User: The target is an EfeO-type cupredoxin-like domain-containing protein from a Thermoleophilaceae bacterium.

Target sequence: MRAASVLLFAGASILSAGCSDAPDDRPARSVTVPPSKAVEIRAEEYRFDPGRVVVKEAGAGARLRIVMRNRGKLAHNLNVRKEDRDLASIRSFPPGQERAVSASLTPGDYELVCTVADHEDLGMVGKLEVR

Starting nanobody, numbered sequentially: QVQLQESGGGLVQPGGSLRLSCIASGRFVRSYPYGWFRQVPGKERTFVSGISRTGRITYYVNSVKGRFTISRDRAKNTVYLQMNSLKPEDTAVYYCAAWGFFSGEIYWGQGTQVTVSS

Backbone model:
């Protein structure tokens, strides 16, 4: 049974009562790209889309270009993170705009994290896998 | 992909305390929110407590508020449940759970028995 969002909200109790603040429990979209192709991310409240990016055939590592479009109603940022250290960042920017960052990453598992306010605890975290 | 191992259960008298631990291993375990569920034989698992990925937001079922405290150590990939003022109705198998964002699946530990009786 799928219950990921329900567990946290069952603890917070609440309200099926028509509130639009319920977490988005749609399965995260996943994409796979070669290291030469820009990683394109859309941001909204409170998720990255795709929520999982696999960079394949990176060899010993890759210099990746990450492009983020803010399609939400709030400012968002993007941090490429491993073991709680930020390796590359896009500072927060307004809705309707686009920003990019390049990062040199070795093979491994990384997070994409929005650290504006409480967005990461509301689910604004993605996966970046470099293979 | 994610393995969870609980420990710290046991037999305790009413009013006593126990601290449960859950060690997570596998990919992205630091990213996930975690929780504790409990199950009495013949009944469904029920939610007890939850903690967000950063640890800043915690949740408790009403029957344990003020007695149980959930916490996490992100560096050790460990989640704790401090259980104070234990009552006989807290007797159950306690399970650690982690949310996998992409499948919507919950990863479960093996469970640890907590028995509160005189």

Advisor: Every structure and outcome here is a computed view of the interface, not a laboratory measurement.

User: The first round is Thr54→Leu in the binder's CDR2. The threonine touches the target's Glu120 and Asp121, with hydrogen bonds to Asp121. What happens?

Advisor: The edited binder is predicted to bind more weakly. Leucine touches both residues but keeps only the backbone hydrogen bond. The pose shifts, and binder Arg56 trades its salt bridge with Asp121 for a backbone hydrogen bond. Threonine's hydroxyl probably suits this acidic spot, and it stays.

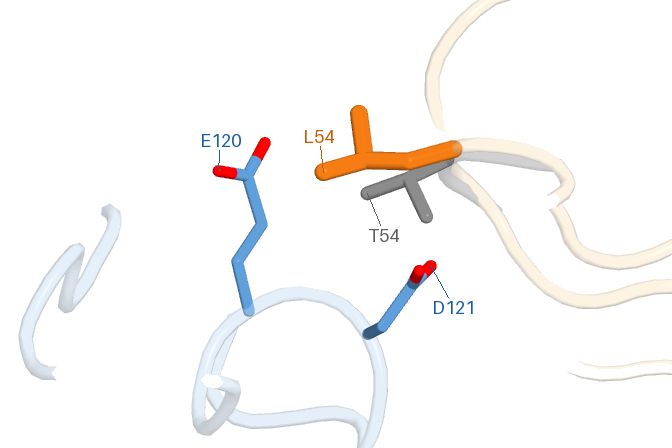
Thr54→Leu beside target Glu120 and Asp121, with the old side chain gray, the new one orange and target residues blue. Here and below, any dashes link polar atoms that lie close in one sampled model; the text counts only contacts that most of the models share.

User: What about Pro33→Tyr in CDR1? The proline has no steady contact with the target.

Advisor: Computed binding drops sharply, and no reliable placement of the binder emerges. Contacts cannot explain this, though the rigid proline may help shape the loop, or tyrosine may be too large. Pro33 remains.

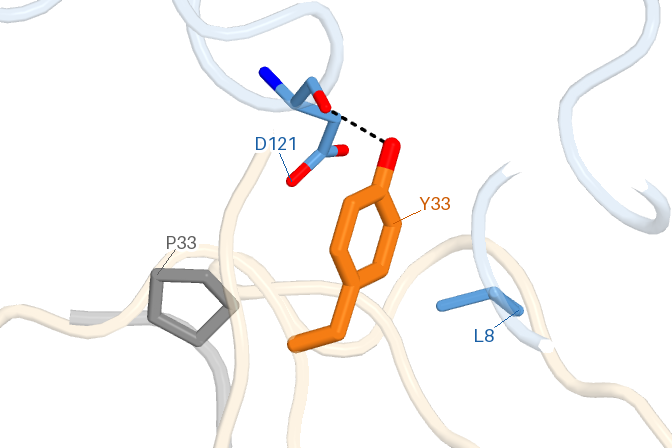
Pro33→Tyr, shown with target Leu8 and Asp121.

User: Next is Ser103→Arg in CDR3, where the serine also lacks a regular partner.

Advisor: It scores level with the best design so far. Arginine forms a salt bridge with target Asp25, and in a shifted pose binder Phe101 reaches target Gly126 and Lys127. However, binder Phe37 leaves target Leu7 and binder Phe102 leaves Lys127. Gains and losses may cancel, and the edit is dropped.

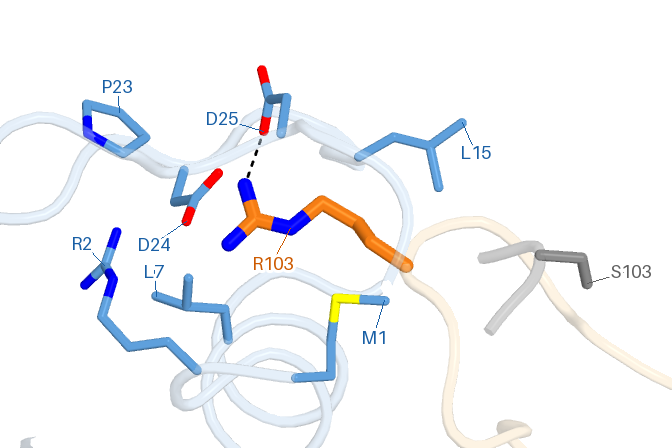
Ser103→Arg, with the old binder laid onto the new pose and target residues including Pro23, Asp24 and Asp25.

User: And the opposite charge on that unengaged serine, Ser103→Asp?

Advisor: Computed binding hardly moves. Aspartate finds no steady partner, the pose shifts, and binder Phe37 again loses target Leu7. In this design the position seems indifferent to charge, so serine stays.

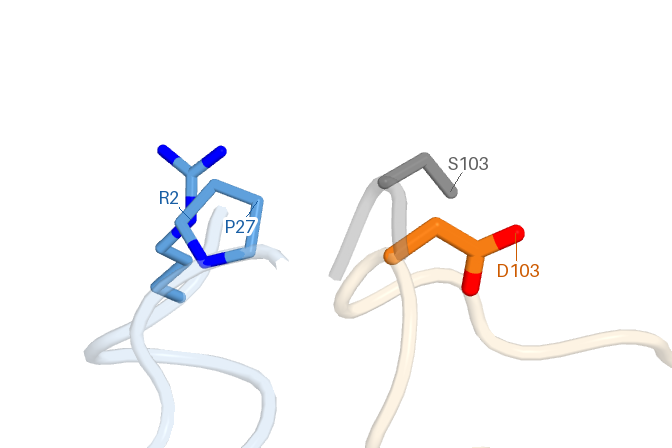
Ser103→Asp, shown with target Arg2 and Pro27.

User: Binder Ser52, in CDR2, rests against target Asp121 and hydrogen bonds to it. What does Ser52→His do?

Advisor: It is predicted to diminish binding greatly, leaving the binder's position uncertain. A small hydroxyl can approach the carboxylate closely, whereas a histidine ring probably crowds it. Serine is retained.

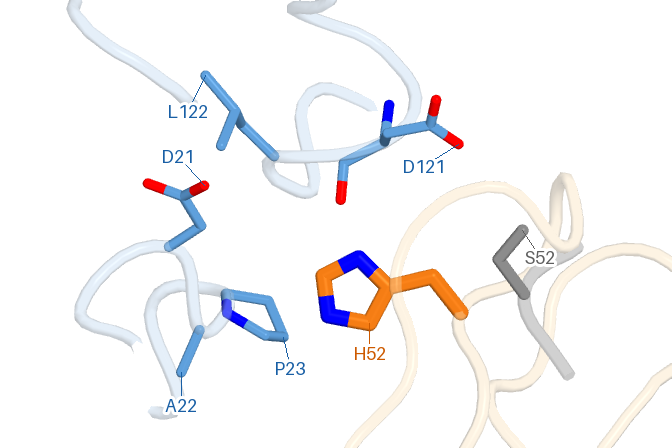
Ser52→His, shown with target residues including Asp121 and Leu122.

User: Binder Ile57, in the same loop, also lies against target Asp121. How does Ile57→Lys fare?

Advisor: Expected affinity is about the same. Lysine moves over to target Asp118 and forms a salt bridge. An exposed charge pair may only just repay the cost of displacing water, and the edit is not kept.

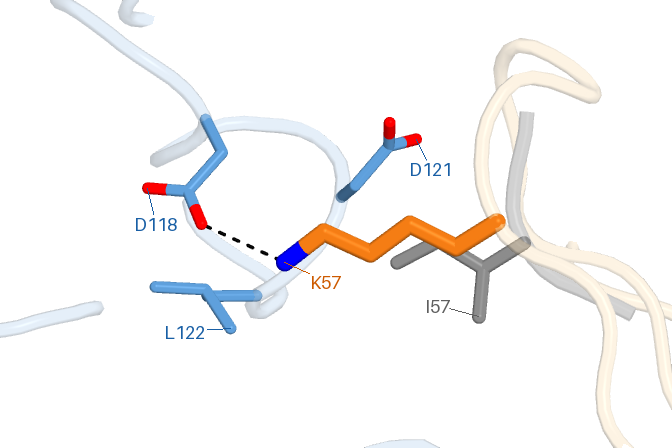
Ile57→Lys near target Asp118, Asp121 and Leu122.

User: Now Ser31→Thr in CDR1. The serine hydrogen bonds to target Glu111.

Advisor: This binder is predicted to bind more tightly and becomes the best design so far. Threonine keeps that bond, adds a backbone hydrogen bond to Glu111 and touches target Val125. Its extra methyl group likely improves the fit while the hydroxyl still serves the glutamate.

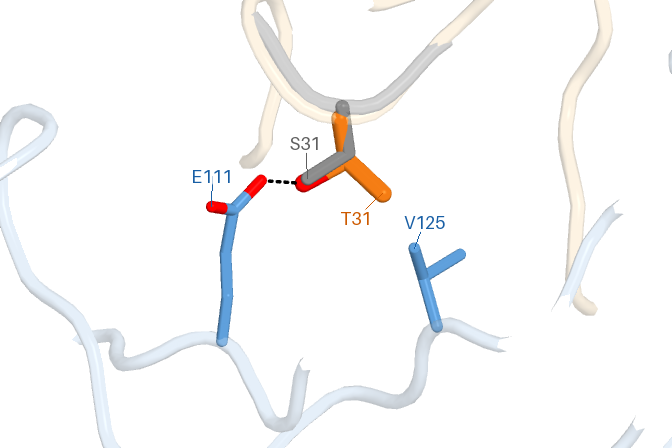
Ser31→Thr beside target Glu111 and Val125.

User: With Thr31 in place, what about Phe102→Ile in CDR3? The ring contacts target Ala28, Arg52 and Lys127.

Advisor: The design scores neither above nor below the best so far. Isoleucine touches Lys127, and its backbone hydrogen bonds with that of Ala28. Binder Trp99 gains target Leu8, but binder Arg53 loses a backbone hydrogen bond to target Asp121, and binder Arg56 a salt bridge with target Glu120. It looks like an even trade, and Phe102 stays.

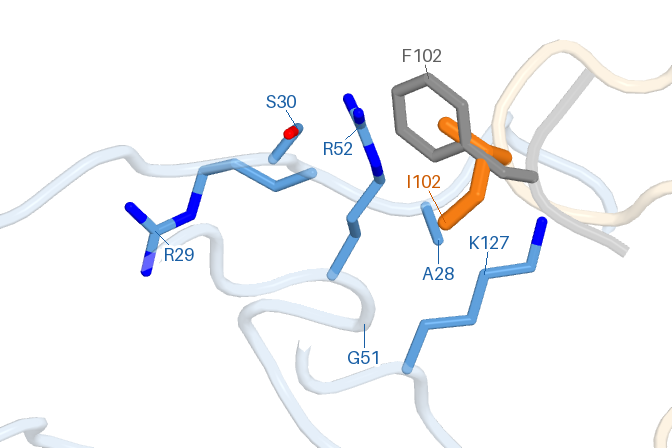
Phe102→Ile among target residues including Ala28, Arg52 and Lys127.

User: This round pairs Ala98→Pro with Trp99→Glu in CDR3. The alanine has no stable contact, while the tryptophan lies along target Arg2, Ala3, Ala4, Val6 and Leu7.

Advisor: Computed binding is essentially unchanged. Neither new residue holds on to the target, the pose shifts, and binder Phe47 loses Leu7. Giving up so much contact at no evident cost suggests that the target's N-terminal stretch contributes little. Neither edit carries forward.

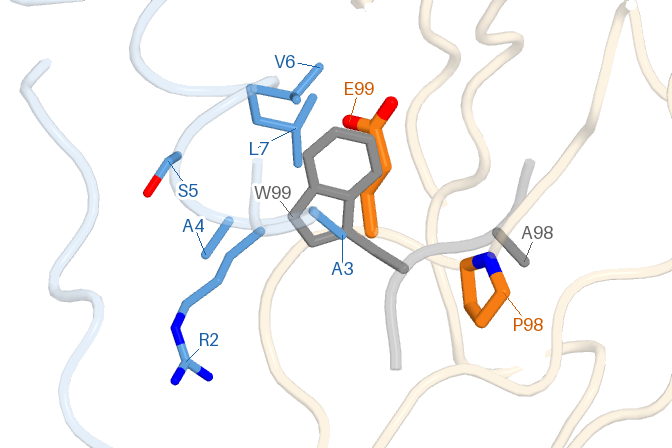
Ala98→Pro and Trp99→Glu, shown with target Arg2 through Leu7.

User: What does Ile57→Lys do in the Thr31 design, where the isoleucine still touches target Asp121?

Advisor: Once more, expected affinity holds steady. Lysine bridges to target Asp118 and this time also touches Asp121, while binder Phe47 loses target Leu7. The extra salt bridge again seems to add little, so isoleucine remains.

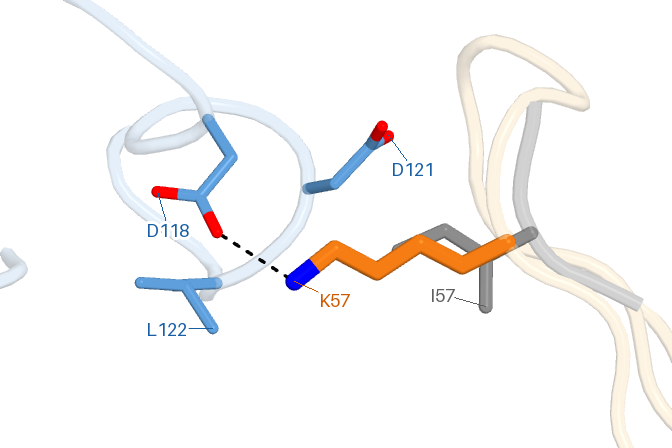
Ile57→Lys in the Thr31 design, near target Asp118, Asp121 and Leu122.

User: Next come Gly100→Asp and Ser103→Asp together. Neither CDR3 residue has a steady contact beforehand.

Advisor: The pair is predicted to boost binding, and both edits are kept. Asp100 forms a salt bridge with target Lys127, and Asp103 with target Arg52. Binder Phe102 gains target Gly126, while binder Thr31 loses target Val125 and binder Phe47 loses target Leu7. The acids plausibly complement this basic patch. Asp103 alone made no difference earlier, but Asp100 is untested alone, so neither can take sole credit.

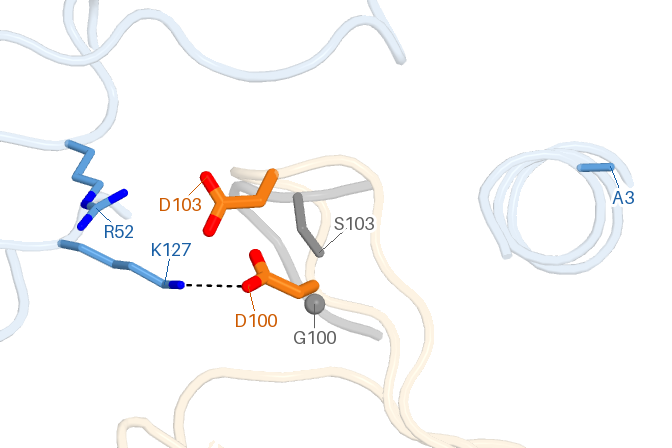
Gly100→Asp and Ser103→Asp, shown with target Ala3, Arg52 and Lys127.

User: How about Phe102→Ile between those aspartates? The phenylalanine now touches target Ala28, Val125, Gly126 and Lys127, and shares a backbone hydrogen bond with Ala28.

Advisor: Computed binding goes up, making this the best design so far. Isoleucine keeps the backbone bond and the contacts with Gly126 and Lys127, and binder Asp103 gains a salt bridge with Lys127. The smaller side chain may let that aspartate approach, which would explain why the same edit made no difference before the acids were present.

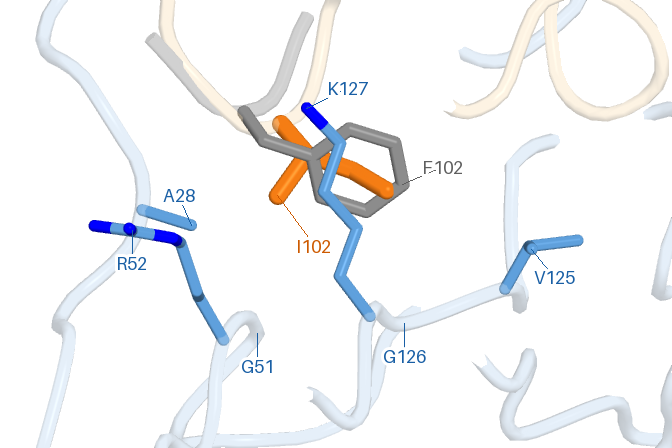
Phe102→Ile among target residues including Ala28, Gly126 and Lys127.

User: Back in CDR1, consider Phe28→Glu with Arg30→Phe. Phe28 rests against target Asp109, Lys127 and Glu129, and Arg30 forms a salt bridge with target Asp84.

Advisor: The result scores far below the best design so far and is discarded. Glu28 bridges to target Arg52 and Lys127 but sits near the like charge of Asp109. Phe30 touches target Glu83 and Asp84 with no charge to offer. Binder Tyr32 loses its packing against Lys127, and binder Arg27 moves from one target arginine, Arg131, toward another, Arg52, which also pairs with binder Asp103. Lost aromatic packing and repulsion may outweigh the new salt bridges, though the two edits cannot be separated.

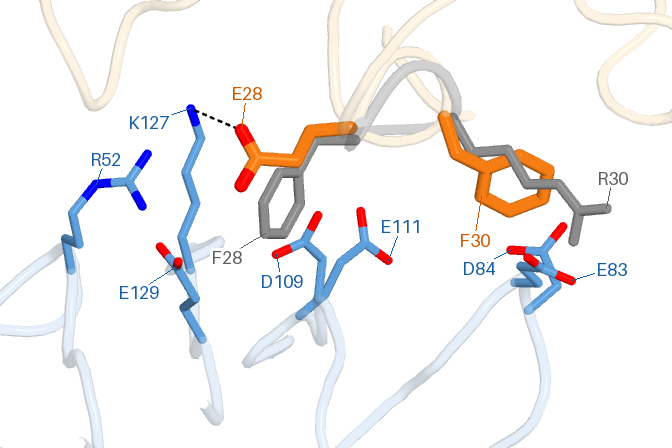
Phe28→Glu and Arg30→Phe, with target residues including Asp84, Asp109 and Lys127.

User: What about Thr54→Lys with Asp100→Ser? The threonine touches target Glu120 and hydrogen bonds to Asp121, and the aspartate pairs with target Lys127.

Advisor: Together they are expected to reduce affinity severely, and the prediction settles on no trustworthy arrangement. Lysine's charge might seem suited to those acids, but it lacks threonine's short reach and hydroxyl, while serine gives up a salt bridge. Either loss could be responsible, and both edits are dropped.

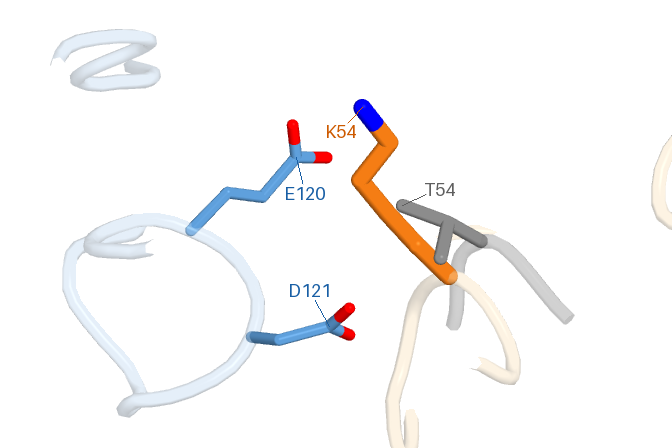
Thr54→Lys beside target Glu120 and Asp121.

User: Now Phe28→Lys with Gly35→Arg, both in CDR1. The ring lies across target Asp109, Lys127 and Glu129, and the glycine has no lasting contact.

Advisor: This design is predicted to bind much more weakly and is set aside. Lys28 touches only Asp109, and Arg35 just grazes target Ala22. The pose shifts, bringing a few new contacts but breaking binder Arg27's salt bridge with Glu129 and binder Thr31's hydrogen bond to target Glu111. Losing the ring may matter, as may forcing a long side chain into a glycine's space.

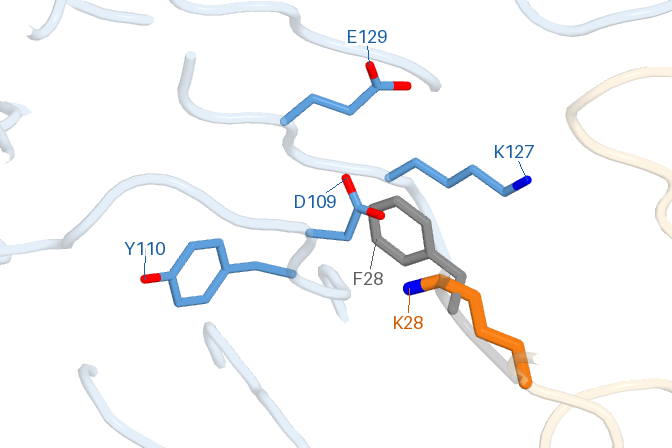
Phe28→Lys near target Asp109, Tyr110, Lys127 and Glu129.

User: And Arg30→Lys in CDR1, where the arginine forms a salt bridge with target Asp84?

Advisor: Computed binding stays about where it is. Lysine touches target Glu83 and the bridge disappears, suggesting that this particular bridge is dispensable, at least while a positive charge remains nearby. Arg30 stays.

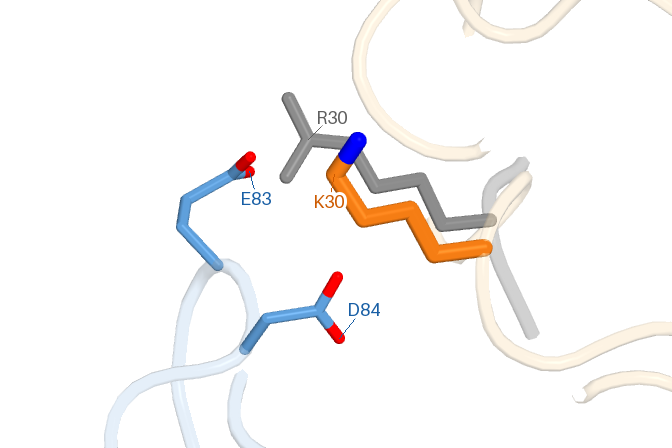
Arg30→Lys beside target Glu83 and Asp84.

User: Which design is best overall, and what does this target want from a binder?

Advisor: The best carries Ser31→Thr, Gly100→Asp, Phe102→Ile and Ser103→Asp. It scores far above the starting nanobody, with a confidently predicted interface.

Final sequence: QVQLQESGGGLVQPGGSLRLSCIASGRFVRTYPYGWFRQVPGKERTFVSGISRTGRITYYVNSVKGRFTISRDRAKNTVYLQMNSLKPEDTAVYYCAAWDFIDGEIYWGQGTQVTVSS

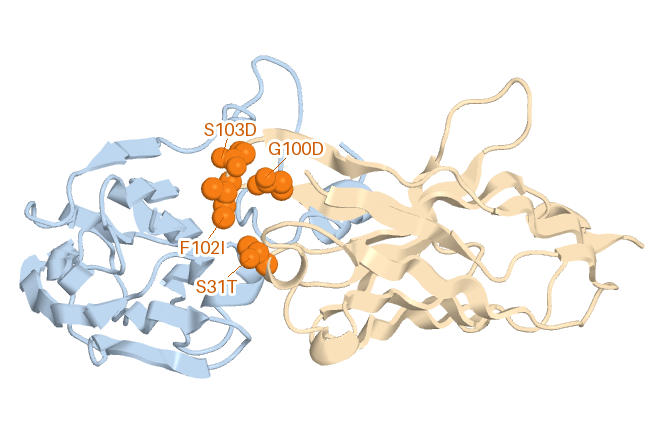
The final complex, with the target pale blue, the binder pale orange and the changed side chains as orange spheres.

The predictions favor small hydroxyl side chains against the target's acids: binder Ser52 and Thr54 at Asp121, and Thr31 at Glu111. Around them, binder Arg53 bridges to target Glu111 and Glu120, Arg56 to Asp121, Arg74 to Asp84, and Arg27 to Asp109 and Glu129, although these arginines are untested by edits.

At target Lys127, the predictions favor acids at binder positions 100 and 103, with a compact hydrophobic isoleucine between them whose backbone bonds to target Ala28. An aromatic ring at binder position 28 also appears useful, although both of its replacements come with a second edit.

The changes to avoid are bulkier residues at binder positions 52 and 54, tyrosine in place of Pro33, and probably a charge at position 28. Extra salt bridges to target Asp25 or Asp118 bring no predicted gain, and contact with the target's N-terminal stretch seems to count for little.